Engineer: The target is a DUF1572 domain-containing protein from Echinicola: MENNKLVIETIKHAVFRLEENNAKIVSCLEWLSEDEVWEKPNEASNSMGNLVLHLCGNLTQYLLSALGKRKDERDRDAEFSASKIMNKQALIEKLTATVGQCVDLLQSLDQNSLETKYTVQGYHYSGVGNVIHAVEHFAYHTGQIAFWTKILRRKDLGFYAGMNLNKKNEG

The starting minibinder is: MIDFGLTPEQSPYRRAVIVIAAAYKMIQRHEGGPDGESEEYQRYRRAYREARRALAAEFKAARAR

Co-folded model of the target and the binder:
């Protein structure tokens, strides 16, 4: 079935953002020690390990379960109560595998899938609503991980090294 | 022509992580983003996706134990 151009563009950019955030988190975690991955910034904040598990759970629930029809077995509370239950390698492997599954799902979607309403975590969102949520939520926590990583490493992460980010639009 | 600095002594995990970090930076540096069509951009996208698949295989293997 051929999708219209808007559907194609939506899926393409959603895939790009998921892959982008996956790579950013992998880069951050590789800079950190095992202890730093599980270190909480303060008593009110979650560790990067918690956030990675949380991202895996959210992506699975909103994409793989809601749109992909996988049984929803998410235990959200366990994501935030976890401490040192996985090493850095296992976290990176889990996140990357989850993202790969989400990319495969996204590339299988059509206009009907994006327009259909789904119930997820008690909310009623269209397929496109779930996709936008998943992308937004991933980027939000990627920002938290990157920020805390910069604090711990006291240096720029280099995500945009060599780019002219002051480049203006030129009509 | 992409040189990621890989060695035979590196584990499959380590090799994949090096590729993901390096390839993603090069993907971001190309002005096309997901709309880019240059051969160089597409080579980096392929390298990234291959490394992602390698990590996914490691995850599956770990779960099977």
């Amino acid at each position: 079935m051929e999708n219209n151009k808007l559907v194609i563009e939506t899926i393409k950019h959603a895939v790009f953002r998921l892959e982008e955030n996956n790579a950013k988190i992998v880069s951050c975690l590789e800079w950190l020690s095992e202890d730093e991955v599980w270190e909480k910034p303060n008593e009110a904040s979650n560790s990067m390990g918690n956030l990675v598990l949380h991202l895996c759970g959210n992506l699975t629930q909103y994409l793989l379960s809601a749109l992909g029809k996988r049984k929803d077995e998410r235990d959200r509370d366990a994501e935030f109560s976890a401490s040192k239950i996985m090493n850095k390698q296992a976290l990176i492997e889990k996140l990357t595998a989850t993202v790969g599954q989400c990319v495969d799902l996204l590339q299988s979607l059509d206009q009907n899938s994006l327009e259909t309403k789904y119930t997820v975590q008690g909310y009623h969102y269209s397929g496109v609503g779930n996709v936008i949520h998943a992308v937004e939520h991933f980027a939000y926590h990627t920002g938290q991980i990157a920020f805390w990583t910069k604090i711990l490493r006291r240096k720029d992460l280099g995500f945009y090294a060599g780019m002219n980010l002051n480049k203006k639009n030129e009509g | 022509m992409i040189d990621f600095g890989l060695t035979p002594e590196q584990s499959p995990y380590r090799r994949a992580v090096i590729v993901i970090a390096a390839a993603y930076k090069m993907i971001q540096r190309h002005e096309g983003g997901p709309d880019g069509e240059s051969e160089e951009y597409q080579r980096y996208r392929r390298a990234y996706r291959e490394a992602r698949r390698a990590l996914a295989a490691e995850f599956k293997a770990a779960r099977a134990r």

Analyst: Every structure and binding outcome we discuss is a computational prediction, and none is a measurement.

Engineer: Take L to Y at position 55 and A to W at position 56, in the binder's second helix, where the old residues rest on target T96 and A97, respectively. Would this be expected to raise or lower binding?

Analyst: Lower it, most likely, so the starting design remains the parent sequence. The mutant has no reliable modelled placement. The aromatic rings may be too bulky here, though neither can be blamed alone.

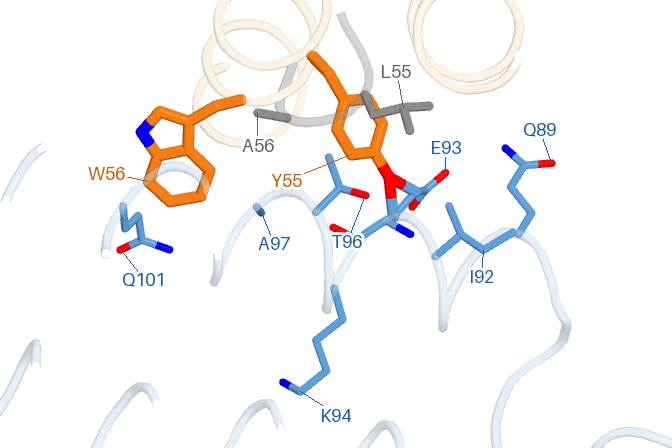
L to Y at position 55 and A to W at position 56 near target E93, T96 and A97, with old side chains gray, new ones orange and target residues blue. Each close-up shows one of several predicted models, with close polar atoms joined by dashes; a bond that most other predictions lack is treated as absent in the text.

Engineer: Next are G to P at position 33, P to I at position 34, A to E at position 56 and F to V at position 59. In the binder's loop, G33 grazes target F16 and P34 lies against target K12, H13 and F16. Binder A56 meets target A97, and binder F59 covers target E93, K94 and A97. Is recognition compromised?

Analyst: Yes, it is predicted to suffer, and the parent sequence stays. No dependable bound arrangement emerges, so contacts cannot identify the cause.

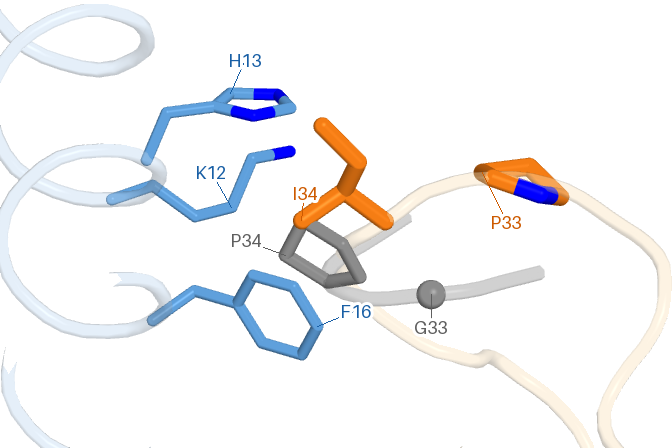
G to P at position 33 and P to I at position 34, overlaid on the parent's pose beside target K12, H13 and F16.

Engineer: In the first helix, binder Y13 hydrogen-bonds to target E30 and touches target Q89, I92 and E93. Does Y to F at position 13 give a stronger or weaker binder?

Analyst: Weaker, by prediction, so it is dropped. Its placement becomes uncertain. Phenylalanine lacks only the hydroxyl, which suggests that the hydrogen bond helps anchor this parent.

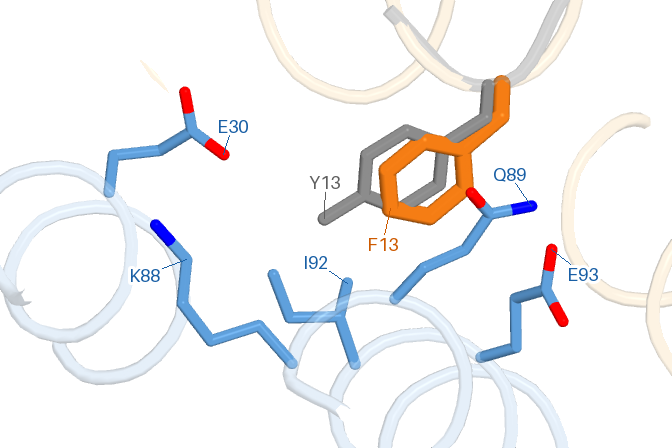
Y to F at position 13, with target E30, Q89, I92 and E93.

Engineer: Binder A23, in the same helix, has no consistent contact. Is A to F at position 23 likely to make the binder stickier?

Analyst: Yes, it is predicted to be far stickier, and this mutant becomes the parent sequence. The ring settles against target E19. It probably fills space that alanine cannot reach, using the nonpolar carbons that even a charged glutamate offers.

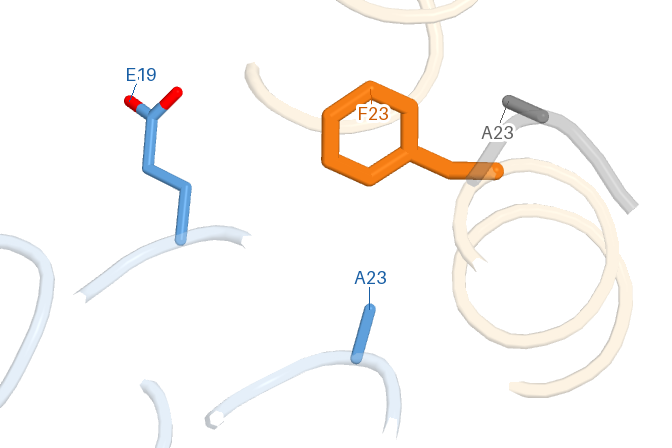
A to F at position 23, with target E19 and A23.

Engineer: Binder Y13 now leans on target Q89, I92 and E93, and binder Y24 on target A23 and K24. True or false: Y to T at position 13 with Y to E at position 24 would cost some binding.

Analyst: True, modelled binding falls, and neither is kept. Binder E24 retains those neighbours and hydrogen-bonds to target S27, but binder T13 only skims target Q89 and E93. Binder V17 also loses target V26. Threonine may be too short to replace the ring, though its effect is not isolated.

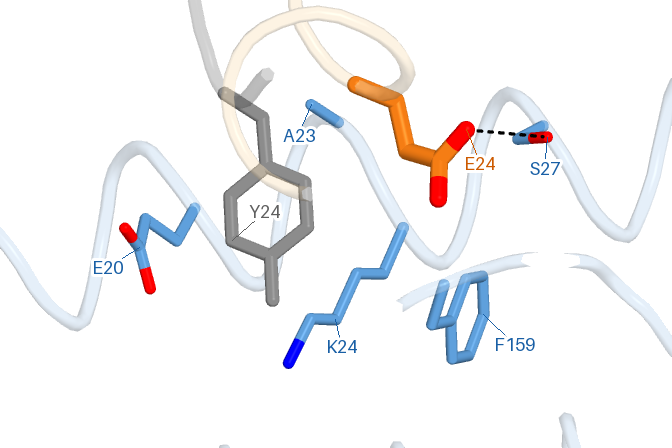
Y to E at position 24, with target A23, K24 and S27.

Engineer: Now combine Y to D at position 24, G to L at position 36, F to A at position 59 and A to R at position 62. Binder Y24 touches target A23 and K24, and binder F59 touches target E93, K94 and A97. The other two lack regular partners. What does this do to binding?

Analyst: It strengthens predicted binding, and all four enter the parent sequence. Binder D24 forms a salt bridge with target K24 and a hydrogen bond with target S27. The loop's L36 covers target H13 and F16, while binder P34 releases target K12 and H13. In the second helix, A59 keeps only target E93, with which binder R62 pairs. Added nonpolar packing and complementary charges could both help, but the credit belongs to the set.

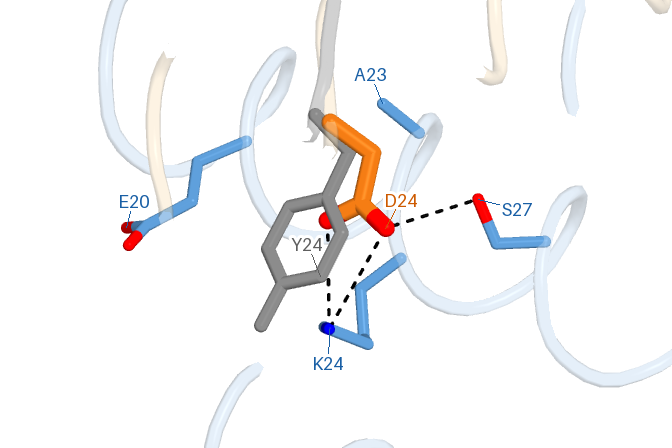
Y to D at position 24, with target E20, A23, K24 and S27.

Engineer: Consider V to M at position 17, Q to L at position 28, R to H at position 45 and R to N at position 49. In the first helix, V17 contacts target V26 and E30, and Q28 contacts target K24. In the second, R45 forms a salt bridge with target E19, and R49 brushes target E19 and Q107. Should binding rise or fall?

Analyst: It is expected to fall sharply, so the parent stands. The binder shifts, its L28 reaching target F159 and Y160 while its R14 loses the salt bridge to target E30. Binder M17 merely grazes target Q89, binder H45 only hydrogen-bonds to target E19, and binder N49 stays marginal. The new contacts apparently cannot replace the lost packing and charge pairing.

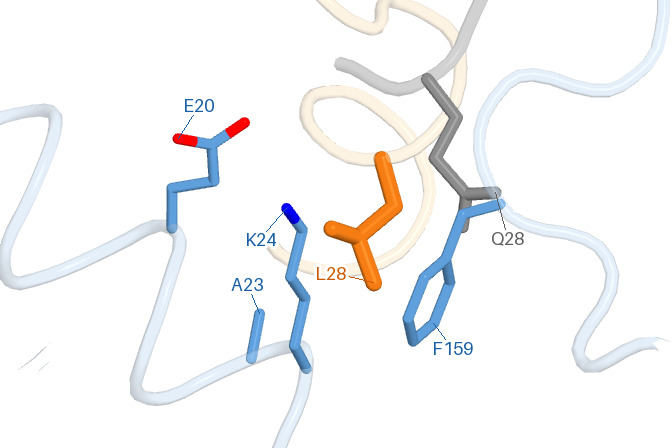
Q to L at position 28, with target A23, K24 and F159.

Engineer: Another mutant has F to Y at position 23, L to V at position 36, R to K at position 45 and R to E at position 62. Binder F23 sits on target E19 and A23, and binder L36 on target H13 and F16. The arginines pair with target E19 and E93, respectively. Does this compromise recognition?

Analyst: Yes, severely in the predictions, and it is set aside. Binder Y23 keeps the ring's contacts, but V36 loses target H13, K45 hardly reaches target E19, and E62 has no stable partner. Binder R49 picks up target E19, while binder D24 loses its salt bridge. Shorter side chains and a reversed charge near target E93 are plausible causes.

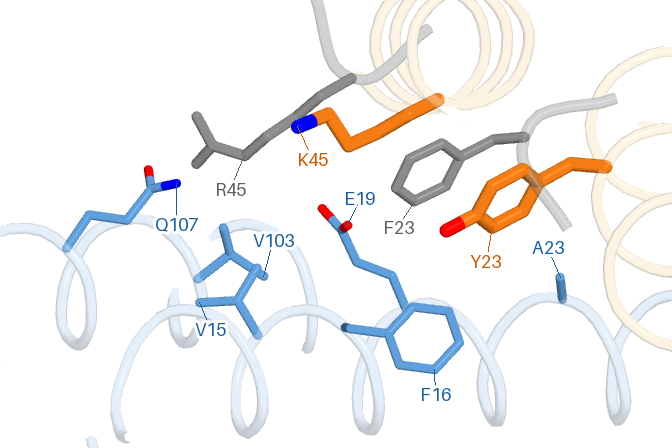
F to Y at position 23 and R to K at position 45, with target F16, E19 and A23.

Engineer: Binder I20, in the first helix, nestles against target A23 and V26. Is the mutant with I to W at position 20 stronger or weaker than the parent sequence?

Analyst: Weaker, as modelled, so isoleucine stays. Tryptophan reaches target V26 and T96, but binder V17 loses target V26, and binder F23 and D24 lose target A23. The large ring seems to pry its neighbours away.

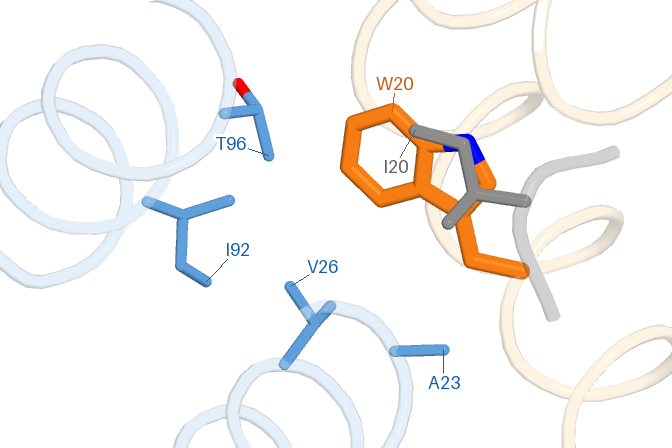
I to W at position 20, with target A23, V26, I92 and T96.

Engineer: Take V to L at position 17, D to L at position 24, L to F at position 36 and R to G at position 45. On the target, the valine touches V26 and E30, the aspartate A23, K24 and S27, the leucine H13 and F16, and the arginine E19. Is this likely to be stickier?

Analyst: No, it is predicted to be much less sticky and is discarded. It finds no trustworthy placement. Glycine cannot replace the arginine's salt bridge and may loosen the helix, but any of the mutations could contribute.

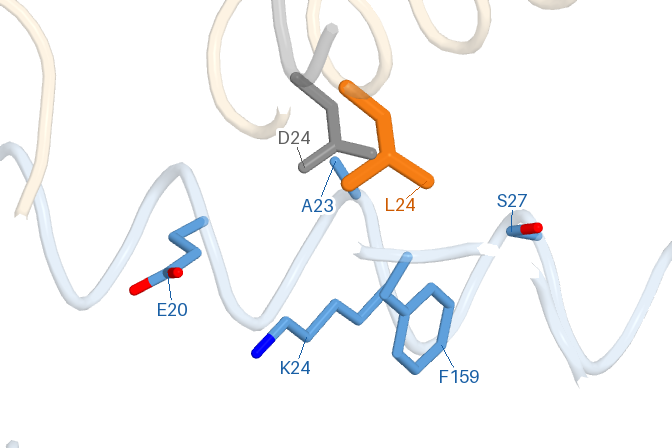
D to L at position 24, with target A23, K24 and S27.

Engineer: Binder D24 bonds with target K24 and S27, while the loop's E37 pairs with target K12 near the like-charged target E9. True or false: D to G at position 24 with E to D at position 37 would cost binding.

Analyst: False; computed binding is about the same, and the parent is retained. Binder G24 only brushes target A23, while binder D37 keeps the salt bridge without crowding target E9. The aspartate's bonds at position 24 may matter little, unless the loop mutation compensates.

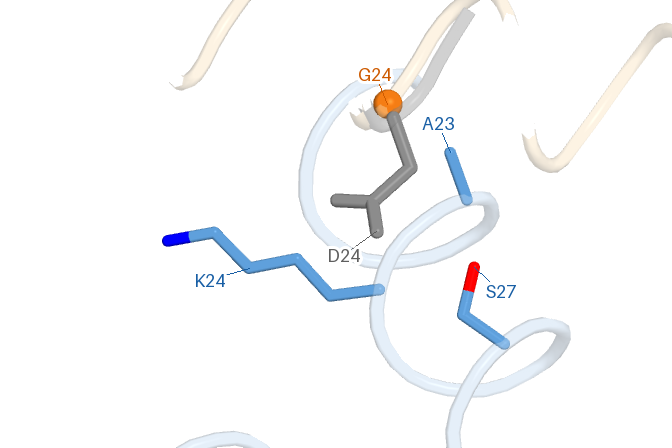
D to G at position 24, with target A23, K24 and S27.

Engineer: Starting from those same contacts, what does D to Y at position 24 with E to D at position 37 do?

Analyst: Nothing notable; predicted binding holds steady and the parent is unchanged. Tyrosine lies against target A23 and K24, and binder D37 again pairs with target K12. Restoring tyrosine at no evident cost suggests that the earlier four-mutation gain owed little to binder D24.

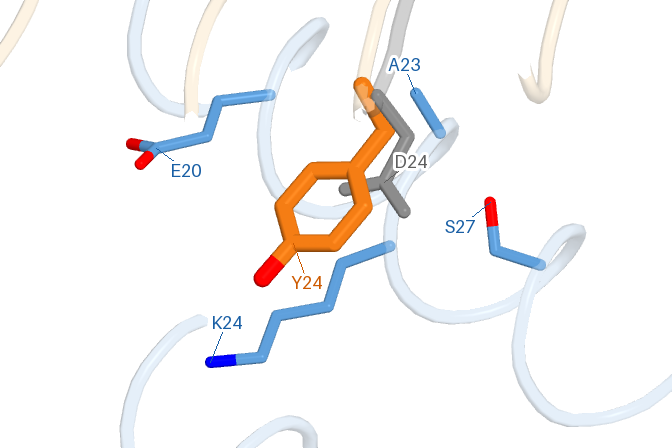
D to Y at position 24, with target E20, A23, K24 and S27.

Engineer: Binder Q42, in the second helix, has no lasting target contact. Would Q to K at position 42 raise or lower binding?

Analyst: Neither; it is expected to leave binding about level, so glutamine stays. Lysine finds no partner either, probably because this position lies outside the interface.

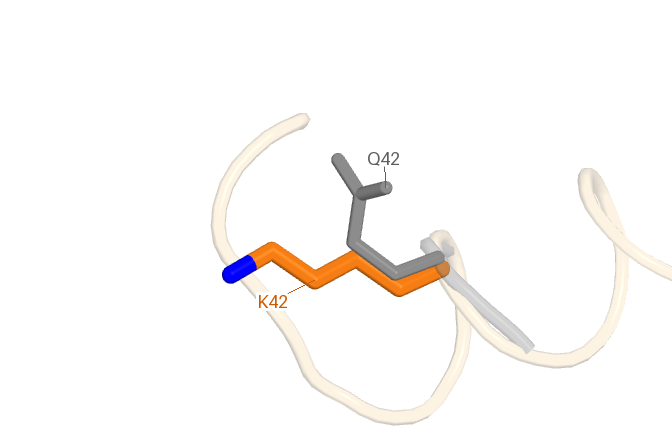
Q to K at position 42, with no target residue near enough to draw.

Engineer: Further along that helix, binder Y48 rests on target E19 and hydrogen-bonds to target N22. Does Y to H at position 48 compromise recognition?

Analyst: Yes, modelled recognition declines, and tyrosine is kept. Histidine still touches target E19 but loses the bond to target N22, presumably because it cannot reach as far as the tyrosine hydroxyl.

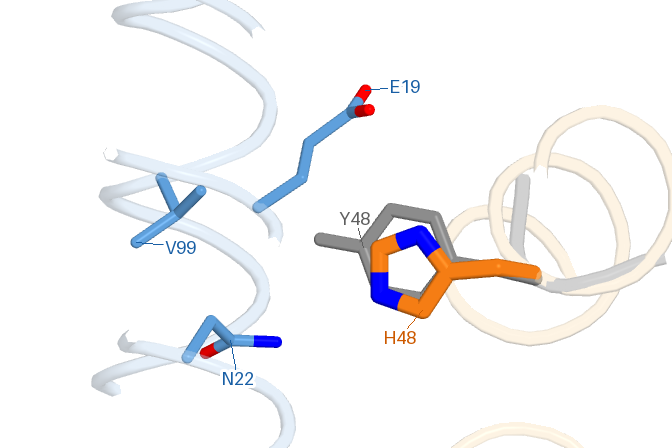
Y to H at position 48, with target E19, N22 and V99.

Engineer: In the current parent, neither the loop's E31 nor the second helix's A56 holds a steady contact. Does E to Q at position 31 with A to V at position 56 make a stronger or weaker binder?

Analyst: Stronger, according to the predictions, and this becomes the parent sequence. Binder V56 fits against target T96 and A97, binder L55 gains target E93, and binder Q31 remains unengaged. Valine plausibly closes a small gap, whereas mutants carrying bulky tryptophan or charged glutamate here fare worse. Removing the charge at position 31 could also contribute.

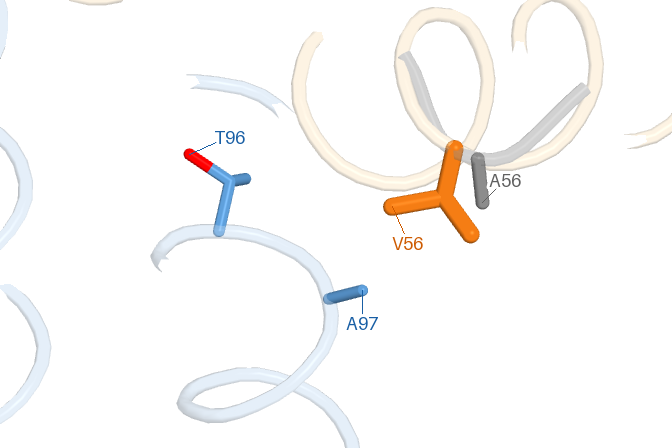
A to V at position 56, with target T96 and A97.

Engineer: Binder E37 still pairs with target K12 near target E9. Is E to D at position 37 alone likely to make the binder stickier?

Analyst: No, predicted binding is essentially unchanged, so glutamate remains. Aspartate preserves the salt bridge and avoids target E9, and binder L36 gains contact with target K12. Either acid appears to serve.

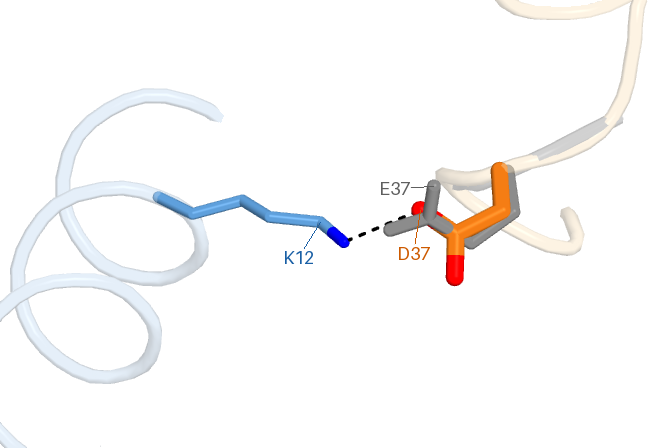
E to D at position 37, with target K12.

Engineer: Which design ranks highest overall?

Analyst: The current parent, predicted to bind far better than the start. It carries F23, D24, Q31, L36, V56, A59 and R62, and its sequence is: MIDFGLTPEQSPYRRAVIVIAAFDKMIQRHQGGPDLESEEYQRYRRAYREARRALVAEAKARRAR

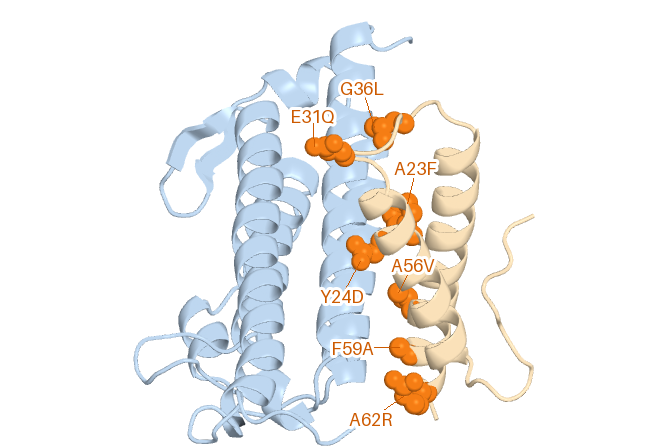
The whole final complex, with the target pale blue, the binder pale orange and side chains that differ from the start as orange spheres.

Engineer: What does this target want from a binder?

Analyst: The predictions favor surrounding target E19 with an aromatic ring at binder position 23, the clearest single gain, arginines at 45 and 52, and a tyrosine at 48 that reaches target N22. They also favor binder Y13 and R14 beside target E30, and compact branched side chains at binder positions 17 and 20 against target V26. The case for binder R14 and R52 rests on contacts alone.

With support only from combined mutations, they favor leucine at binder position 36 over target H13 and F16, valine at 56 against target T96 and A97, and arginine at 62 opposite target E93. Binder position 24 accepts aspartate, glycine or tyrosine, 37 takes either acid, and 42 tolerates lysine.

The predictions argue against tryptophan at binder position 20 and against giving up the tyrosines at 13 and 48. Less directly, they discourage large rings at 55 and 56, replacing the arginine at 45, and putting an acid at 62.